# Tuning a nanobody against a bacterial phosphatase

The starting design is a nanobody modelled with all three CDR loops against a largely acidic patch of its target, a bacterial NLI interacting factor-like phosphatase.

Target: MKAIFLDIDGVLNCDRTPNPRHFPYIVDQTLLARFRKLVEASGAHVVLTSSWRVDPIGLYAARFYEVPFGDICPDMPDEPRRTEILRWLAAHTDCSRYVVIDDEDDELDGLPLFQPSGREGLSSEICNGVLDYLAGKTNRDMRAGLITRVAENIRSAFHRNKD

Starting design: QVQLVESGGGLVQAGGSLRLSCAASGSIPYVDRSGWYRQAPGKQRELVAAIRYGGSPQYADSVKGRFTLSRDNAKNTVYLQMNSLKPEDTAVYYCNVKNAYHYWGQGTQVTVSS

Structure prediction before any mutation:
Amino acid sequence: MKAIFLDIDGVLNCDRTPNPRHFPYIVDQTLLARFRKLVEASGAHVVLTSSWRVDPIGLYAARFYEVPFGDICPDMPDEPRRTEILRWLAAHTDCSRYVVIDDEDDELDGLPLFQPSGREGLSSEICNGVLDYLAGKTNRDMRAGLITRVAENIRSAFHRNKD
Amino acid sequence: QVQLVESGGGLVQAGGSLRLSCAASGSIPYVDRSGWYRQAPGKQRELVAAIRYGGSPQYADSVKGRFTLSRDNAKNTVYLQMNSLKPEDTAVYYCNVKNAYHYWGQGTQVTVSS
């Protein structure tokens, strides 16, 4: 099987998401619709990595908004996000290919990260890149720069967020 | 509305130490990521240290081994212990807290004299 490790904040919501009442748990329906299309097209299993998963109200909110996750990444206190993801993979040896979708890159060294801008969230360009990667089209037969572009987008998004 | 308030900045001699604190004025129901950034005059803002919920602190290479990020969940407060300070650490230091929003403090000046 194929897997998507999904963060919510900065991915399925962003700085541009309307939230006039400032709810702490919110999903942008436009971004969610893009993610649903990605899941349908890829057939990937969705594993929730968001910190929403460790707060009962946050987990309820993710289900209320109908975020399409089928599993929750292990919560390992004091361990980096990378370790939690690798623990899930160790328990699911039938997972042949995966991606991480997260607007931040800390604790994710060496993982296939696709990083939306936290100002704009999950873009169609990121979704297309994820789909091609999960289909095996972006390994050795495509420009090596897709993963490099994702890393460069991480650095650019980080600068824009700091500004 | 929640406000972030930094404290602990100031003037210190090279080799000295400072402890920065960042307190929220109200309740934040969850925090995805907390951290410290800095910006020197004429330079871009850069990450100093960050921690994800339930994770371990991550540091910029320029501060590893000298700075320590910690959090007191009971007080909803984030700390940056800065040891072995150098003149190049001189900057405005900003607290950042993230959930669906990016919360920023107003910044606190750190000046390291030679």

CDR1 lies near target D9, P24 and W52, CDR2 reaches D78 and E107, and CDR3 meets H22 and D103. Numbering is sequential along each chain, not an antibody scheme.

Nothing here is measured in a lab: structures and outcomes are both computed. Each design modifies the baseline, the best design so far.

## 1. What does R52Y do?

Binder R52, in CDR2, forms salt bridges with target D102, D106 and E107, but also sits beside the positive R81.

Result: The modelled interface deteriorates sharply. No reliable pose emerges, plausibly because tyrosine cannot supply the charge those acids pair with.

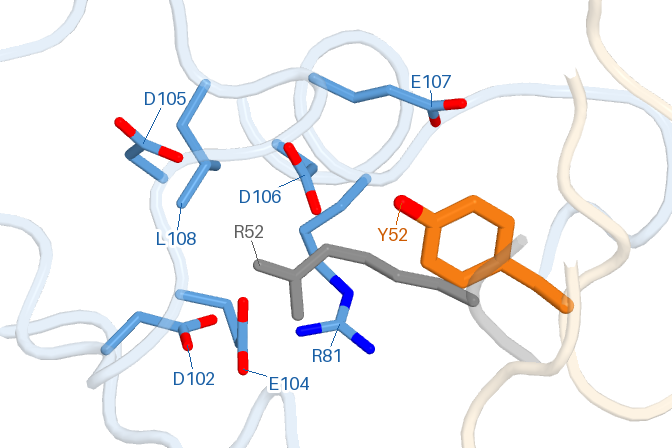
R52Y near target R81, D102, D106 and E107, with the old side chain gray, the new orange and target residues blue. Throughout, dashed lines are the polar contacts of just the one model drawn; the text goes by what most predictions agree on, which may be fewer bonds.

## 2. How does G55R fare?

Binder G55 only grazes target D78, E79 and E107.

Result: This is a far better predicted binder and becomes the baseline. The pose shifts, and R55 forms salt bridges with target E84 and E107, while binder S56 gains hydrogen bonds to P77 and D78. Complementary charge probably helps.

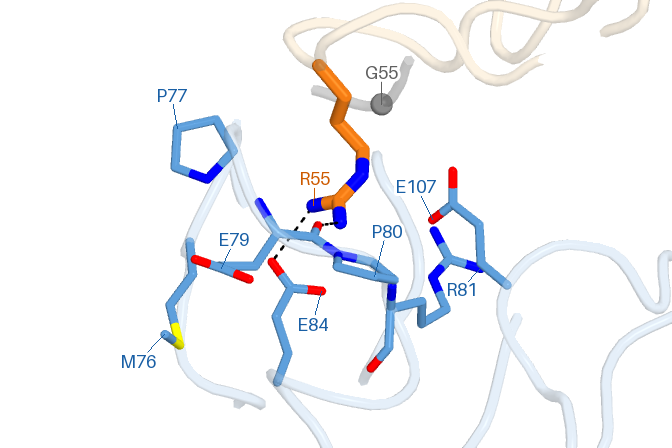
G55R with target P77, E79, E84 and E107.

## 3. What about Y30L with R52D?

Binder Y30, in CDR1, rests against target P24, Y25 and W52. Binder R52 pairs with D102 and D106.

Result: The calculation strongly disfavors the pair and finds no dependable pose. An aspartate facing acids suggests repulsion, though Y30L may share the blame.

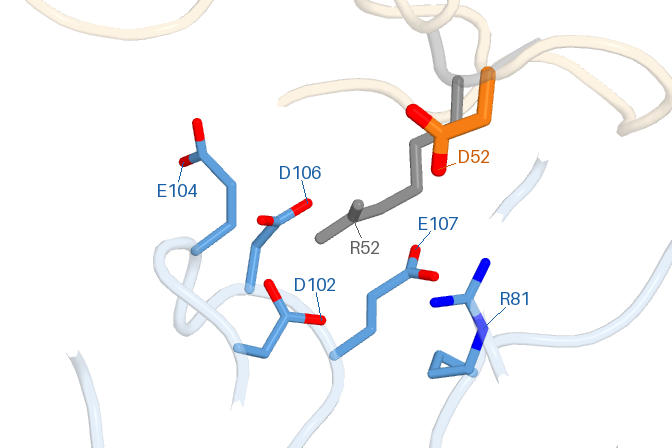
R52D with target R81, D102 and D106.

## 4. What happens with Y101Q?

In CDR3, binder Y101 lies against target D15 and N19 and hydrogen-bonds to the T17 and N19 backbone.

Result: The replacement is predicted to be harmful. Glutamine trades those contacts for a hydrogen bond to target H22, suggesting that the ring fits this loop better.

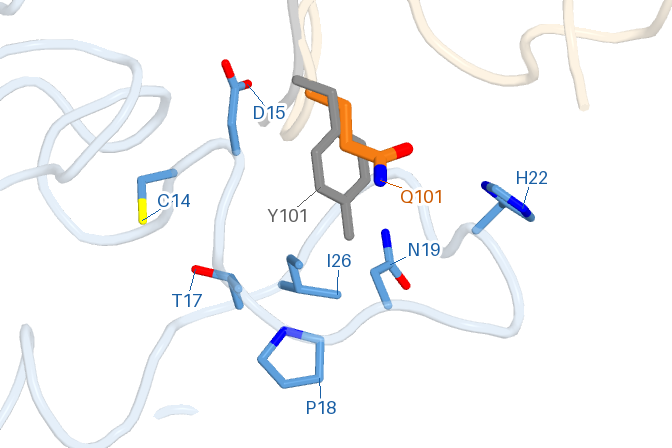
Y101Q with target D15, T17, N19 and H22.

## 5. How do Y53V and Y101R combine?

Binder Y53, in CDR2, covers target S51, V54 and D55, while binder Y101 holds the loop around D15.

Result: Together they are predicted to destabilize the complex greatly. Both new side chains hardly reach the target, and binder S56 loses its hydrogen bonds. Removing either ring could be responsible.

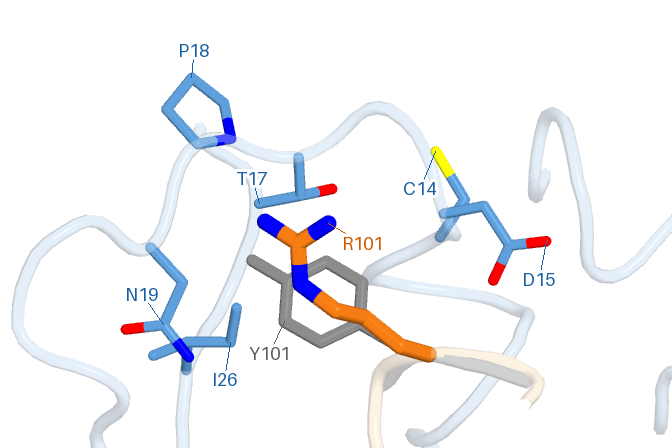
Y101R with target D15, T17 and N19.

## 6. What comes of R52L plus Y101I?

Binder R52 pairs with target D102 and D106, and binder Y101 contacts D15, T17 and N19.

Result: The design is a much poorer predicted binder, with no trustworthy pose. Hydrocarbon side chains likely cannot stand in for the lost polar contacts.

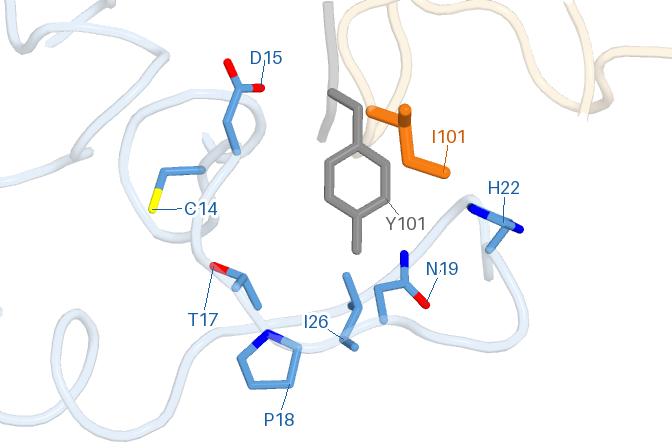
Y101I with target D15, T17 and N19.

## 7. What does D32Q change?

Binder D32, in CDR1, hydrogen-bonds to target S51, close to the like-charged D7 and D9.

Result: The modelled interface deteriorates. Glutamine keeps the S51 bond and removes the apparent repulsion, but binder P29, Y30 and A100 lose packing. Perhaps the longer side chain disturbs its neighbors.

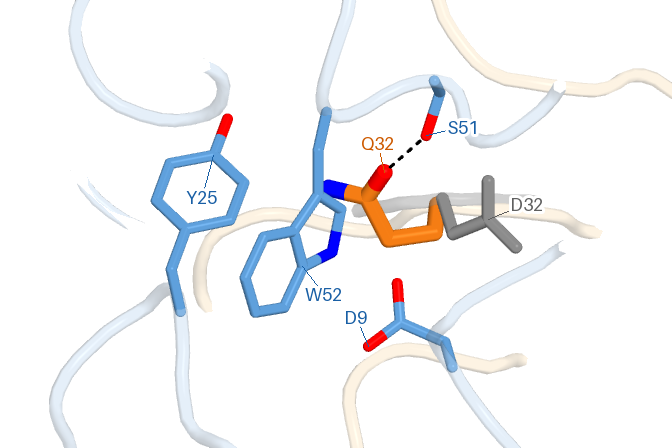
D32Q with target D9, S51 and W52.

## 8. How do I28L and G54R fare?

Binder I28, in CDR1, has no consistent target contact, and G54, in CDR2, just brushes target P77.

Result: The calculation favors the pair, and both join the baseline. R54 hydrogen-bonds to the backbone of target V54, and binder Y30 gains a bond to D9. With L28 still out of steady contact, arginine seems the likelier contributor, though neither is tested alone.

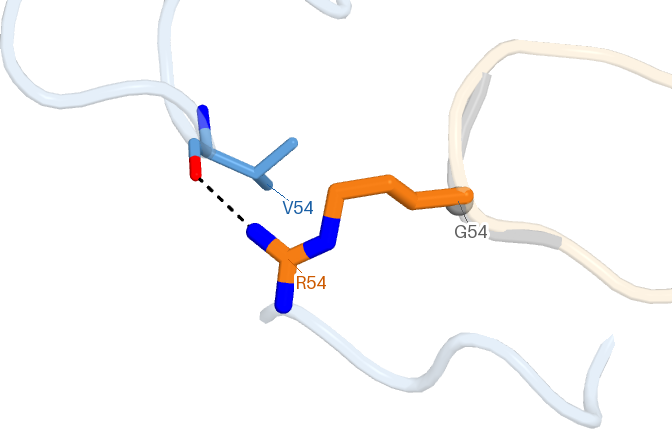
G54R with target V54.

## 9. What follows from R33A?

Binder R33, in CDR1, forms salt bridges with target E104 and D106.

Result: Alanine is predicted to be very harmful. It makes no lasting contact and the pose moves, suggesting that R33 anchors the binder to this acidic loop.

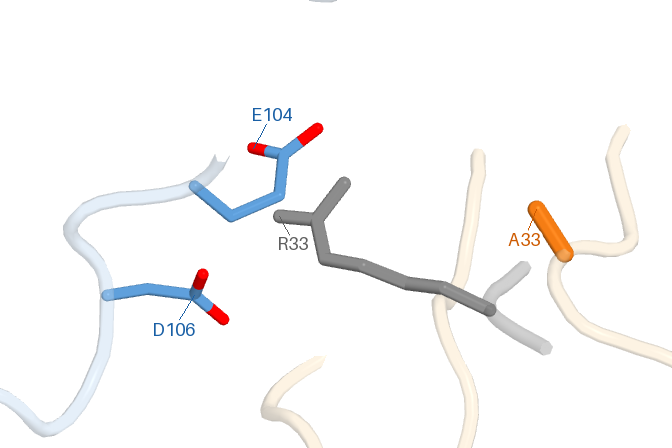
R33A with target E104 and D106.

## 10. What about R55S with S56D?

Binder R55 pairs with target E84 and E107. Its neighbor S56 hydrogen-bonds to target P77 and D78.

Result: This is a poorer predicted binder. S55 offers hydrogen bonds but no salt bridges, and D56 puts negative charge beside target D78. Either could account for the loss.

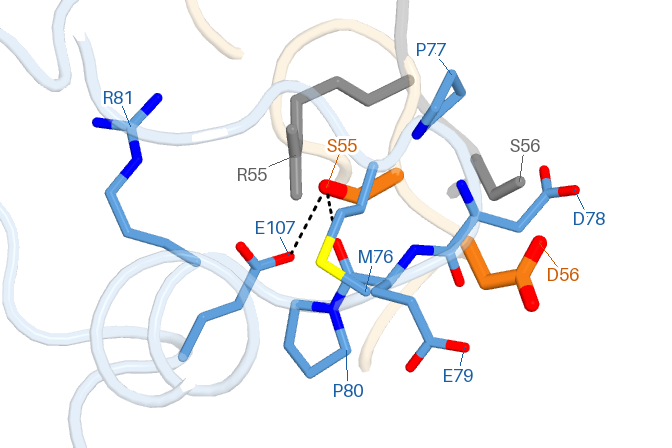
R55S and S56D with target P77, D78, E79 and E107.

## 11. What do Y53F and Q58R do?

In CDR2, binder Y53 touches target S51 and V54, and binder Q58 leans on E107.

Result: The modelled interface improves, so both replacements carry forward. F53 also reaches target D55, and R58 adds P80. Broader packing may explain the gain, and the tyrosine hydroxyl appears dispensable.

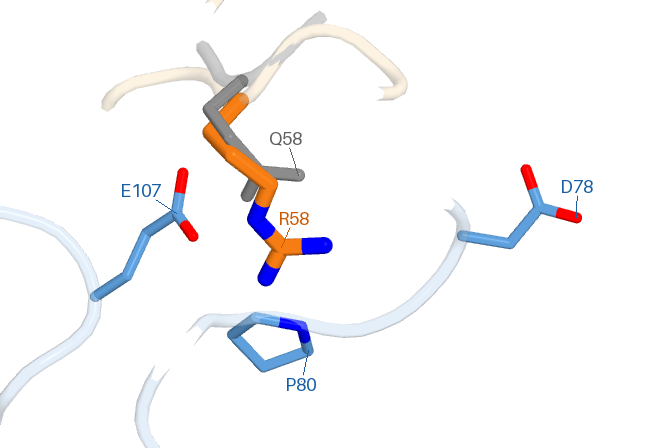
Q58R with target D78, P80 and E107.

## 12. How does R33N compare?

Binder R33 still pairs with target E104 and D106.

Result: Asparagine is disfavored by the calculation. It hydrogen-bonds to E104 but forms no salt bridges. As with alanine, the missing charge and reach probably matter.

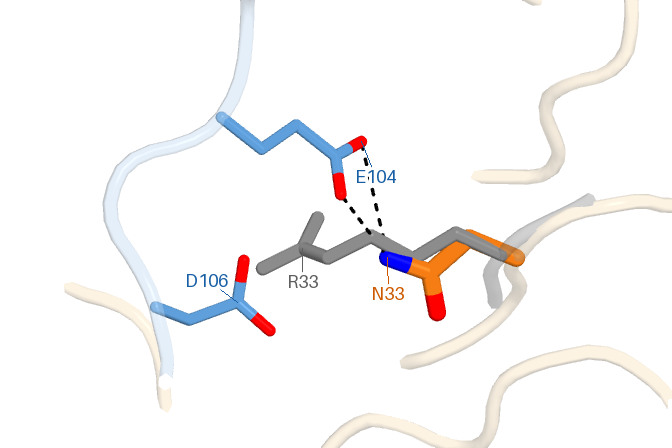
R33N with target E104 and D106.

## 13. What happens with S56G and N99R?

Binder S56 bonds to target P77 and D78, while N99, in CDR3, scarcely meets target D9.

Result: The modelled interface deteriorates badly. R99 gains a salt bridge to D9 and presses on target P24, but the pose shifts, G56 lacks serine's bonds, and binder P29 and Y30 lose contacts. Arginine may be crowding CDR1, though its effect is not isolated.

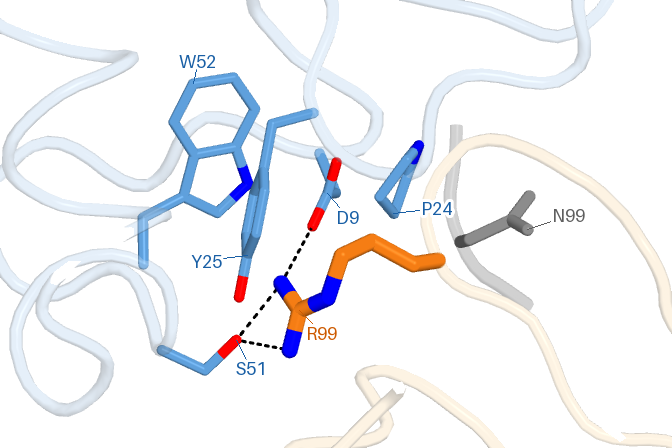
N99R with target D9, P24 and S51.

## 14. How do R55A and Y101N combine?

Binder R55 now pairs with target D75 and E84. Binder Y101 lies along C14, D15, T17 and N19.

Result: The pair is predicted to destabilize the complex. A55 merely skims target P77, and N101 makes only a hydrogen bond to N19. Lost charge pairing and lost packing are both plausible causes.

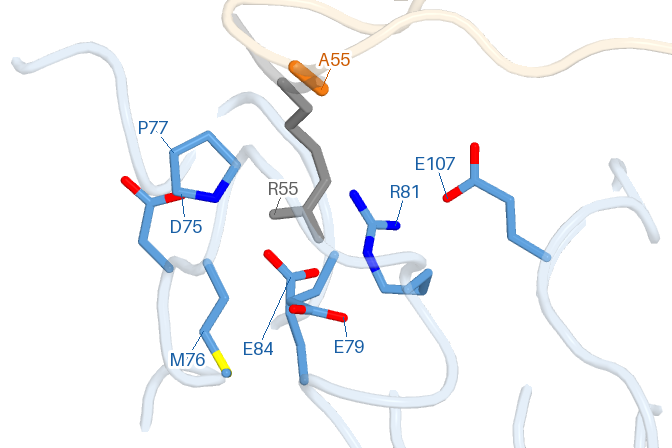
R55A with target D75, P77 and E84.

## 15. What does N99L do?

Binder N99 has only a glancing contact with target D9.

Result: Leucine makes a far poorer predicted binder. It settles on target P24, which binder P29 no longer touches. The same exchange accompanies N99R, hinting that bulk here competes with CDR1.

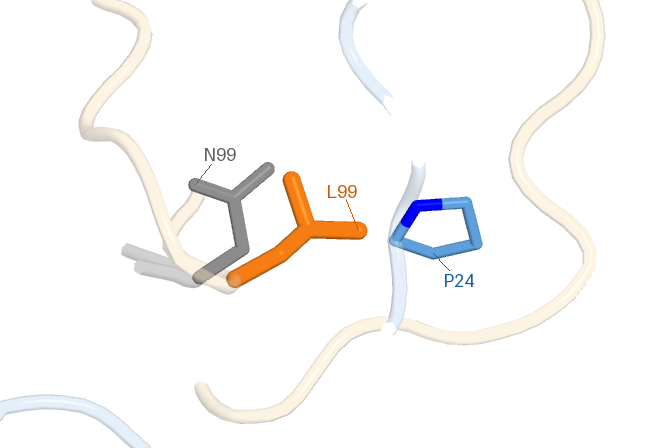
N99L with target P24.

## 16. How does H102R fare?

Binder H102, in CDR3, hydrogen-bonds to target D15 and D103 and rests on G118.

Result: The replacement is predicted to be helpful and enters the baseline. Arginine keeps the backbone bond to D15 and the G118 contact, and forms a salt bridge with D103. Its dependable positive charge likely suits that acid better than mostly neutral histidine.

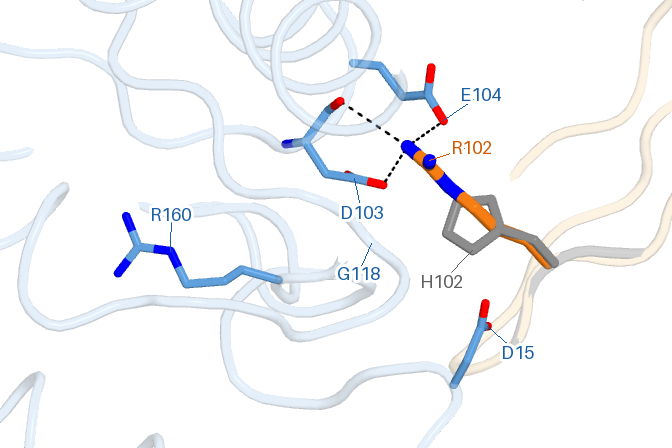
H102R with target D15, D103 and G118.

## What does this target want?

The best is design 16, a far better predicted binder than the start, carrying I28L, Y53F, G54R, G55R, Q58R and H102R.

Final design: QVQLVESGGGLVQAGGSLRLSCAASGSLPYVDRSGWYRQAPGKQRELVAAIRFRRSPRYADSVKGRFTLSRDNAKNTVYLQMNSLKPEDTAVYYCNVKNAYRYWGQGTQVTVSS

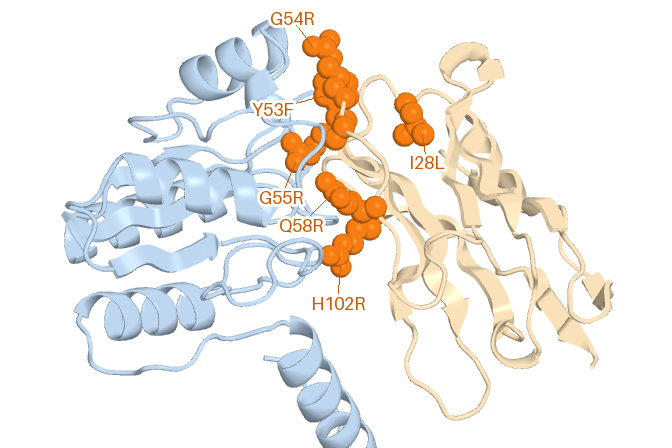
The final complex, with the target pale blue, the binder pale orange and side chains that differ from the start as orange spheres.

The predictions favor long, positive side chains facing the target's acids. Binder R33, R52 and R102, along with the untested K98, engage the loop from target D103 to E107, while binder R55 reaches E84. Arginines at binder positions 54 and 58 are favored too, though only tested alongside other replacements.

They also favor keeping aromatic rings: binder Y101 along target C14 to N19 and, on less direct evidence, F53 against target V54 and Y30 against target P24, Y25 and W52. Short polar side chains appear to suit binder positions 32, 56 and 99.

The calculations argue against acids at binder positions 52 and 56, bulk at 99, and stripping away the anchoring charges or rings. Even on this acidic surface, a new salt bridge seems to help only when the rest of the interface can accommodate it.